# Nanobody recognition of an alkylmercury lyase

The target is an alkylmercury lyase from Intrasporangiaceae, or possibly one domain of it. The site considered here takes in a β-strand, the loops around it and nearby helices.

Target sequence: MNVELLVIPQCPGLDEAARLLRTALNDIGLAQTPFTVEVIDTDERARSRGFAGSPAFVVDGVDLFASAEAAGSMACRVYSTPDGLRNVPAVRDLRQALKEQAAKAAGSDRGHPRSHRPRGV

The binder is a 125-residue nanobody (VHH), with CDR1, CDR2 and CDR3 as its binding loops.

Starting design: QVQLVETGGGLVQAGGSLRLSCAASGRTSSLIIMAWFRQAPGTEREFVALILRSGTTKYADSVKGRFVISRDNDKNMAYLQMNSLKSEDTAIYYCGAGEKITEQKIDSENLYDYWGQGTQVTVSS

Computed backbone of the complex, before any changes:
């Protein structure tokens, strides 16, 4: 399971996003799962990573908060939380998204019979 | 695309202090981490201290309480204040910088993309 936190150079939410990601991974029993942090500072890097805004939480190449709605800003990203629009998701939503992505990895690893969507792009 | 230059090394008596500086130039906006490593003759590079763009720090156990790392993102500088120096601190000190980190192994030299030429610190007993 490959976990990544992608940010722009002056992302105000970097420290909080990193703390939330570590907390969420621990809470779901993945205390030994490390994550990487990478700064996205060029259009080429943004395109190659499928970057949709900062901060982005990516697991196995899949943005955990991608939606059917077209993503907004390439520079900054907002998350809807119980406390309003924030630059990081609620930890509870991050836990749920991580659990769902981990379950997909486990099913795929077992040769699950499927109509299947691939991991990430 | 990034160049690092260390300054501030020299000869100092045990118990003394030195301040090292690392100036980063070029494409510095991608640097998420800056660090100091050191190498004594016949040894591998050893982690000393790191600082993230956010200000978060980590220290090797051998320097905790004696050394302080700091960073000025606007000037693209990192600093190492070395206090209560001991003869075992004698080494060439290298500044390193990286564009990507792994959360749990950020003290490994393999994670740093750019290195300076080093500055000698010699602590006489």
């Amino acid at each position: 399971m490959n976990v990544e936190l992608l940010v722009i150079p002056q992302c105000p939410g970097l420290d909080e996003a990193a703390r939330l990601l570590r907390t969420a991974l621990n809470d779901i029993g993945l205390a030994q799962t490390p994550f990487t942090v990478e700064v996205i500072d060029t259009d080429e890097r943004a395109r190659s990573r499928g970057f949709a805004g900062s901060p982005a939480f990516v697991v196995d190449g899949v943005d955990l908060f991608a939606s059917a709605e077209a993503a907004g800003s390439m520079a900054c990203r907002v998350y809807s939380t119980p406390d309003g629009l924030r630059n990081v998701p609620a930890v509870r939503d991050l836990r749920q998204a991580l659990k769902e992505q981990a379950a997909k990895a486990a099913g795929s690893d077992r040769g699950h019979p499927r109509s299947h969507r691939p991991r990430g792009v | 695309q990034v160049q690092l230059v260390e300054t501030g090394g020299g000869l100092v008596q045990a118990g003394g202090s030195l301040r090292l500086s690392c100036a980063a130039s070029g494409r510095t906006s991608s640097l998420i981490i800056m660090a100091w490593f050191r190498q004594a003759p016949g040894t591998e590079r050893e982690f000393v201290a790191l600082i993230l763009r956010s200000g978060t720090t980590k220290y090797a156990d051998s320097v905790k309480g004696r050394f302080v790392i700091s960073r000025d993102n606007d000037k693209n500088m990192a600093y190492l204040q070395m206090n209560s120096l001991k003869s075992e601190d004698t080494a060439i000190y290298y500044c390193g910088a990286g564009e990507k980190i792994t959360e749990q192994k950020i003290d490994s030299e393999n994670l740093y993309d750019y290195w300076g030429q080093g500055t000698q610190v010699t602590v006489s007993s």

All structures and binding outcomes described here are computed predictions, not measurements. Residues are numbered sequentially along each chain, without an antibody numbering scheme. Substitutions are always in the binder, and each design is compared with its parent, the best design up to that point.

## The middle of CDR3

The first design combines I101→F and E103→I. The starting nanobody cannot be placed reliably on the target, so neither original residue has known contacts. Predicted binding with the pair worsens. The variant's position is just as uncertain, leaving no structural explanation, and both substitutions are dropped.

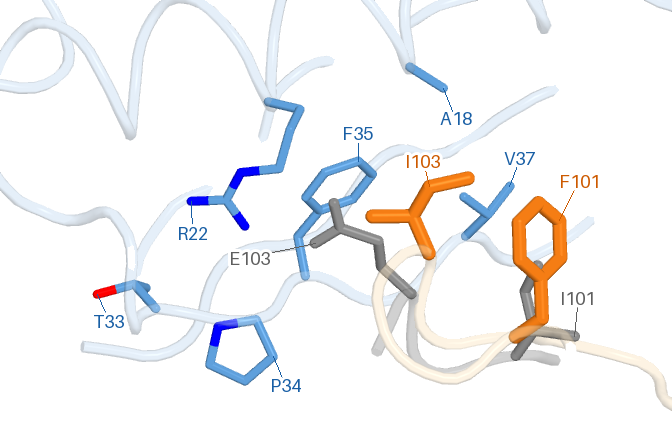
Substitutions I101→F and E103→I near target R22, P34, F35 and V37, with old side chains in gray, new ones in orange and target residues in blue. These views use one predicted model apiece and draw its polar contacts as dashes; the text goes by what most predictions agree on, which may be fewer bonds.

The next design makes I101→F alone, again at a position without assignable contacts. Benchmarked against the parent, it ranks higher for predicted binding and becomes the new parent. F101 lies against target V37, and their backbones form a hydrogen bond. The broad ring may help seat CDR3 along the target's strand. The comparison also implicates E103→I in the previous loss.

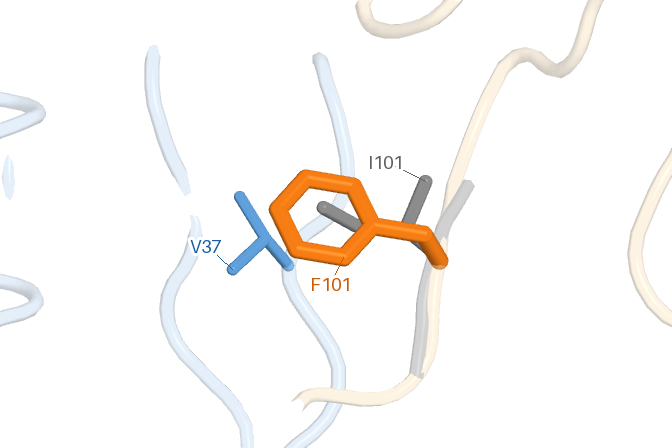
Substitution I101→F beside target V37.

## Contacts across the three loops

R27→Q, S54→Y and E99→A alter all three loops at once. In the parent, R27 forms a salt bridge with target D41 while lying near the like-charged R45, S54 hydrogen-bonds to target D15, and E99 pairs its backbone with that of target V39. With these applied, binding is presumably reduced, and the parent stays.

Q27 has no lasting contact, and Y54 rests on target L14 and D15 without the hydrogen bond. A99 keeps the backbone pairing, which needs no particular side chain. Binder S29 also loses a hydrogen bond to target D41, and binder K100 leaves target T36. The lost polar contacts are a plausible cause, although no single substitution can be blamed.

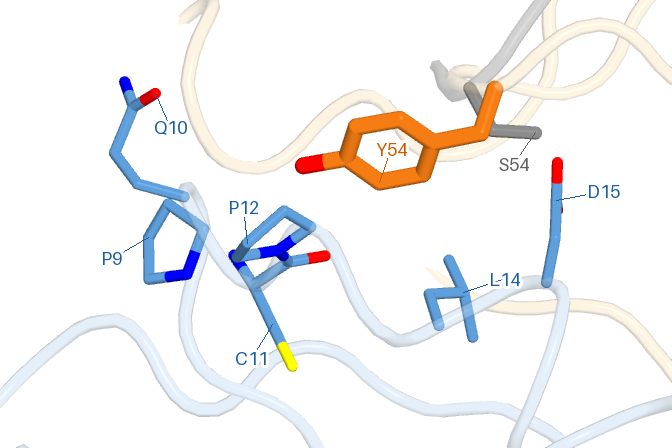
Substitution S54→Y among target P12, L14 and D15.

The following design pairs R53→F in CDR2 with Q104→M in CDR3. R53 only grazes target Q10, and Q104 is in marginal contact with target R22, A31 and P34. Modelled binding improves, and both substitutions are carried forward. F53 now packs against target Q10, and M104 against target P34. Nonpolar side chains are easier to strip of water, which may favor these closer contacts, but their separate contributions are unknown.

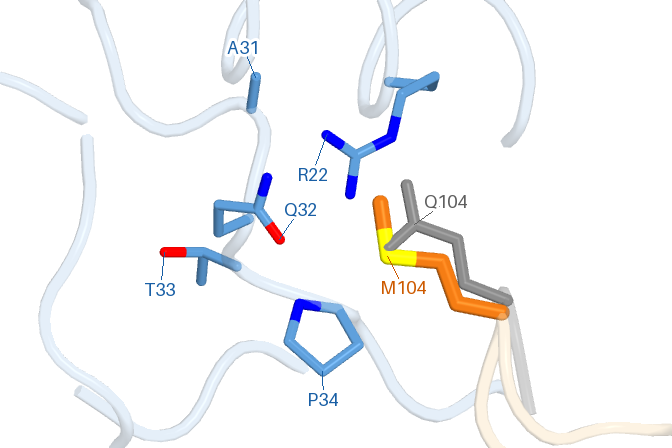
Substitution Q104→M near target R22, A31 and P34.

In CDR1, I32→Y replaces a side chain that sits on a hydrophobic patch formed by target L14, V37 and V39. Against the parent, this variant ranks lower for predicted binding and is set aside. Y32 touches the same residues, but CDR3 rearranges. Binder K100 gains a salt bridge with target E38, and binder E103 gains contacts with target P34 and F35, while F101 and T102 lose their packing on target V37 and P34. The larger, more polar tyrosine probably fits the patch less well and disturbs the neighboring loop.

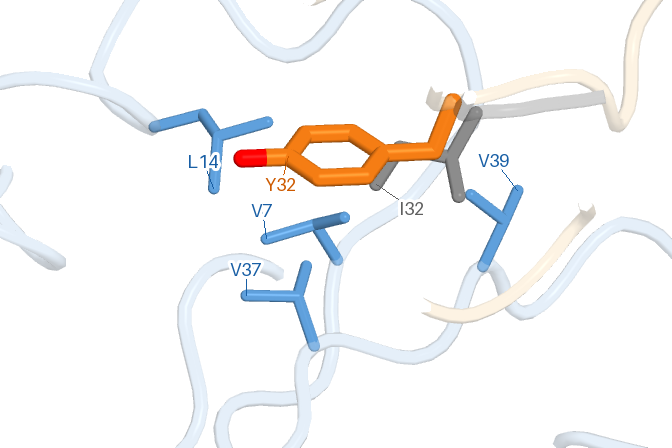
Substitution I32→Y beside target V7, L14, V37 and V39.

Another design combines S54→L, F101→I and E103→D. S54 hydrogen-bonds to target D15, and F101 has backbone and packing contacts with target V37. E103 lies against target R22 and F35, making a salt bridge with the first and a backbone pairing with the second. With the three applied, binding is expected to weaken, so none is kept.

L54 scarcely reaches target D15, I101 retains the V37 contacts, and D103 keeps the salt bridge and backbone pairing while adding a hydrogen bond to the F35 backbone. Elsewhere, binder K100 gains a salt bridge with target E38 but leaves T36, E99 loses its pairing with target V39, and T102 leaves target P34. Losing the serine hydroxyl, the aromatic ring or both may be responsible.

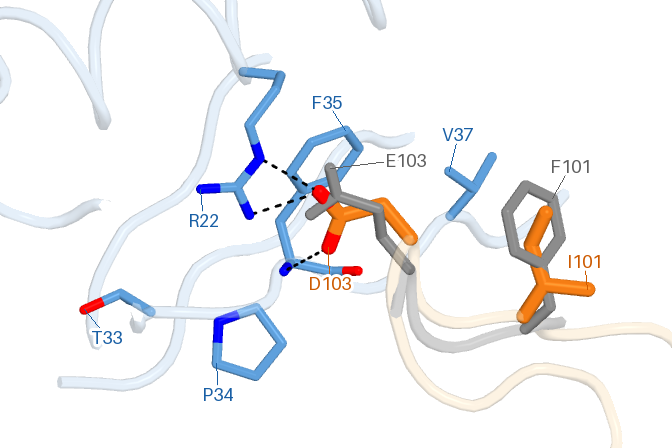
Substitutions E103→D and F101→I near target R22, F35 and V37.

## The flanks of the interface

T56→W enlarges a CDR2 residue that only brushes target D15. Predicted binding holds at about the same level, and the parent is retained. W56 makes equally little contact, which suggests that the added bulk finds no surface to cover.

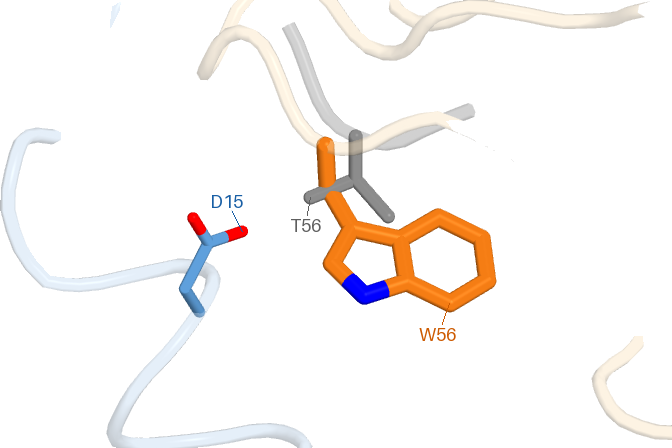
Substitution T56→W near target D15.

In CDR3, F101→Y, E103→D and M104→R are made together. F101 engages target V37, E103 engages target R22 and F35, and M104 rests on target P34. The variant ranks about equally with the parent for computed binding and is not adopted. Y101 preserves the V37 contacts, and D103 again adds a hydrogen bond to the F35 backbone. R104 still covers target P34 and hydrogen-bonds to the backbone of A31, but brings its positive charge close to target R22. Binder T102 loses its contacts with target P34 and T36. Gains and losses may cancel.

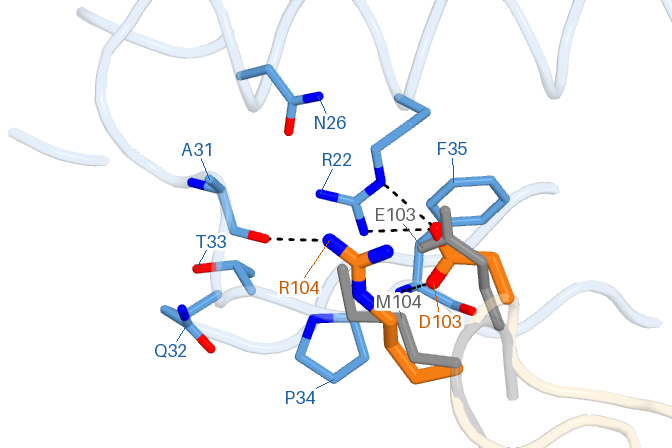
Substitutions E103→D and M104→R near target R22, A31, P34 and F35.

S30→D changes a CDR1 residue that lies against target D41. With this applied, binding is presumably reduced, and serine stays. D30 extends its contact to target V39, but places a carboxylate next to that of D41. Repulsion between them probably outweighs the extra packing.

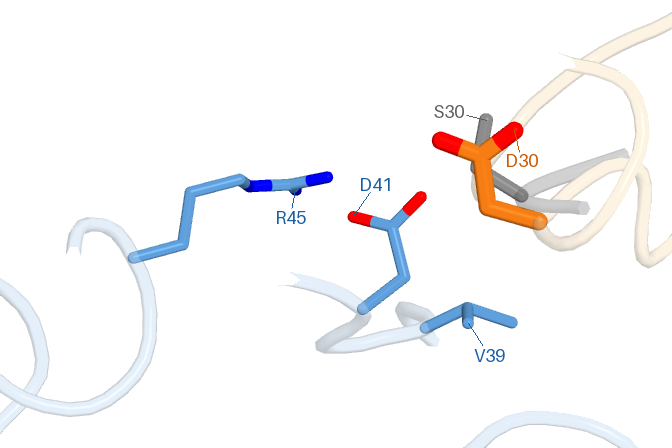
Substitution S30→D near target V39, D41 and R45.

## Along the strand and its adjoining loops

E103→D now appears alone, shortening the side chain that bridges to target R22 and lies against F35. Modelled binding improves, and this design becomes the parent. D103 keeps the salt bridge, the backbone pairing and the F35 packing, and adds a hydrogen bond to the F35 backbone. The shorter carboxylate seems well placed to serve both partners, even though binder E99 and T102 lose hydrogen bonds to target V39 and T36. Its companions in the two earlier combinations probably masked this benefit.

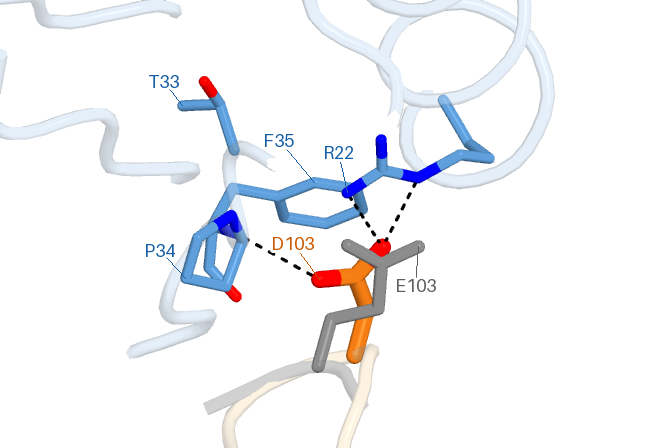
Substitution E103→D beside target R22 and F35.

The next design contains T56→S, K100→R and N110→S. In this parent T56 hydrogen-bonds to target D15, K100 lies across target T36 and E38, and N110 has no persistent contact. The variant ranks about level for predicted binding, so the parent stands. S56 and R100 reproduce the old contacts, and S110 remains uninvolved. Conserving the hydroxyl and the long basic side chain apparently leaves the interface much as it was.

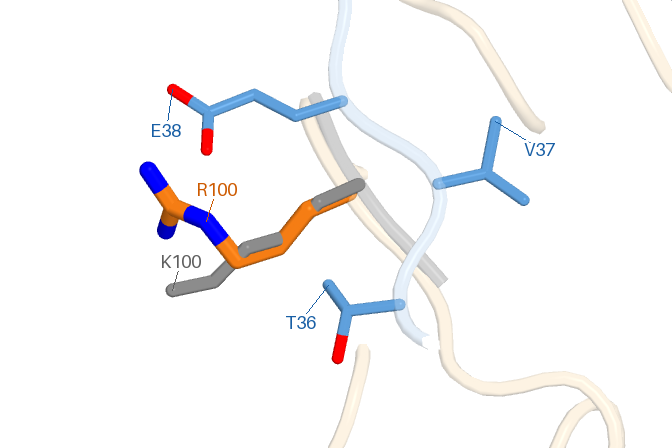
Substitution K100→R beside target T36, V37 and E38.

S30→N, F53→I and E99→G follow. S30 touches target D41, F53 covers target P9, Q10 and L14, and E99 only skims target V37, E38 and V39. With these applied, binding is presumably maintained, and the parent is unchanged. N30 reaches both V39 and D41, as aspartate did, but without a negative charge. I53 has only slight contact with Q10 and L14, and G99 stays marginal. Either the phenylalanine's packing is dispensable, or another substitution compensates for its loss.

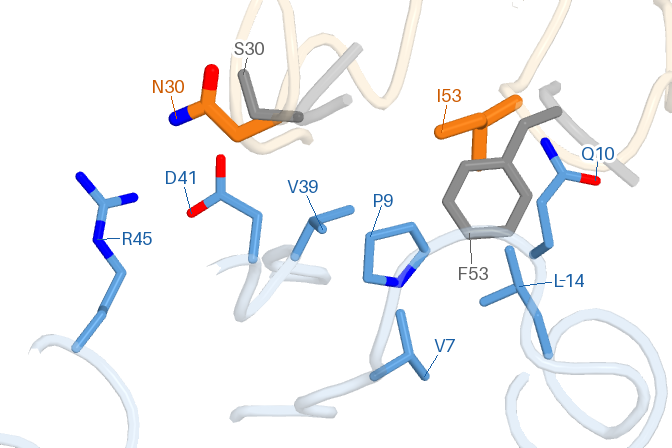
Substitutions F53→I and S30→N near target P9, Q10, L14, V39 and D41.

S30→G and K100→R replace the residues lying on target D41 and on target T36 and E38, respectively. Predicted binding holds, and neither substitution is taken up. G30 makes only faint contact with V39 and D41, while R100 matches the lysine's contacts. Both neutral replacements at position 30 appear tolerated in combination, supporting charge as the problem with aspartate.

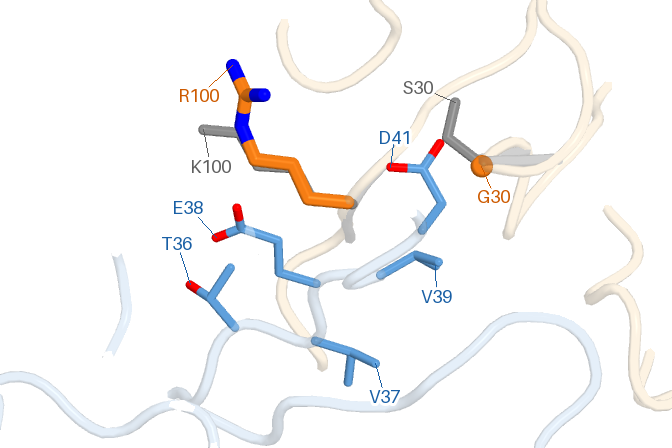
Substitutions K100→R and S30→G near target T36, E38, V39 and D41.

S54→K replaces the CDR2 serine that hydrogen-bonds to target D15. Compared with the parent, the variant ranks lower for computed binding and is discarded. K54 packs against target P12 and D15 and hydrogen-bonds to D15 through its backbone, but forms no salt bridge despite the opposite charges. Binder S30 gains contact with target V39, and E99 regains its backbone pairing there. As in the tyrosine and leucine designs, the likely cost is the loss of a short, well-placed hydroxyl.

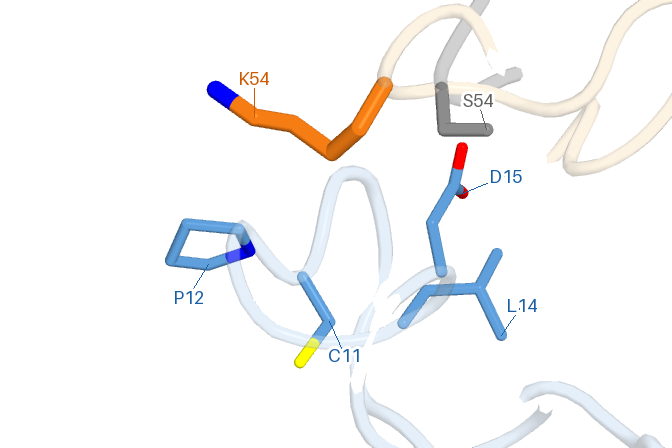
Substitution S54→K beside target P12, L14 and D15.

K100→R is next combined with K105→Y and L111→E. K100 lies on target T36 and E38, whereas K105 and L111 have no sustained contact. With the three applied, binding is presumably enhanced, and all are kept. R100 packs on E38 alone, Y105 grazes target P34, and E111 stays off the target. Binder S30 gains packing on target V39, and E99 recovers its backbone pairing with it.

These contacts do not fully explain the gain, since the same V39 contacts accompanied S54→K. K100→R appeared in two designs with no predicted change, so Y105 or E111 may contribute, perhaps through the shape of the loop.

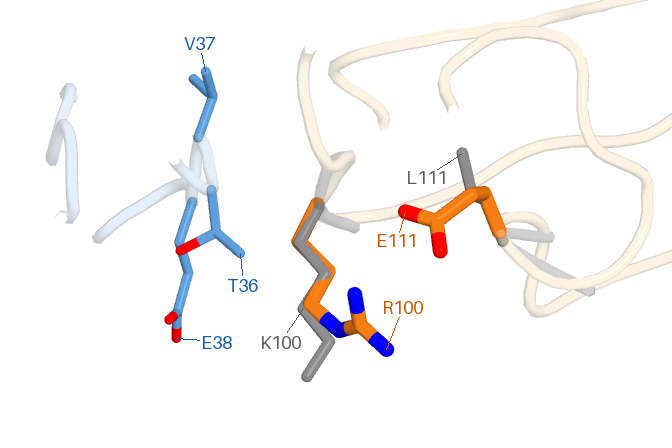
Substitutions K100→R and L111→E, shown with target T36, V37 and E38.

## What the target asks of a binder

This last design is the best overall. It carries R53→F, K100→R, I101→F, E103→D, Q104→M, K105→Y and L111→E. Its predicted binding is far better than that of the starting nanobody, and its interface is modelled with confidence.

Final design: QVQLVETGGGLVQAGGSLRLSCAASGRTSSLIIMAWFRQAPGTEREFVALILFSGTTKYADSVKGRFVISRDNDKNMAYLQMNSLKSEDTAIYYCGAGERFTDMYIDSENEYDYWGQGTQVTVSS

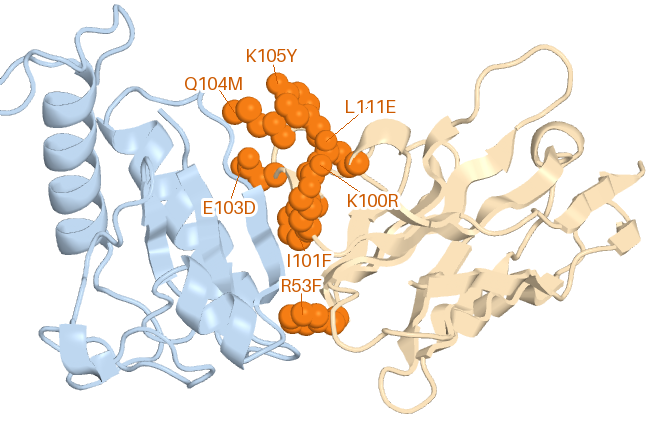
The whole final complex, with the target in pale blue, the binder in pale orange and side chains that differ from the start as orange spheres.

The predictions favor a CDR3 that runs along the target's strand, with the backbones of binder positions 99, 101 and 103 pairing with target V39, V37 and F35. The clearest side-chain preferences are phenylalanine at 101, against target V37, and aspartate at 103, reaching target R22 and the F35 backbone. A long basic residue at 100 lies on target E38, while T102 and M104 cover the target loop around P34.

In the other loops, the models favor a compact hydrophobic isoleucine at 32, on target L14, V37 and V39, and serine at 54, hydrogen-bonded to target D15. Binder R27 supplies a salt bridge to target D41, and F53 covers target P9 and Q10, though neither is shown to be essential. Position 56 and neutral replacements at 30 appear forgiving. The changes to avoid are a negative charge at 30 beside target D41, tyrosine at 32, a hydrophobic replacement for the acid at 103, and larger side chains that give up the serine's hydrogen bond at 54.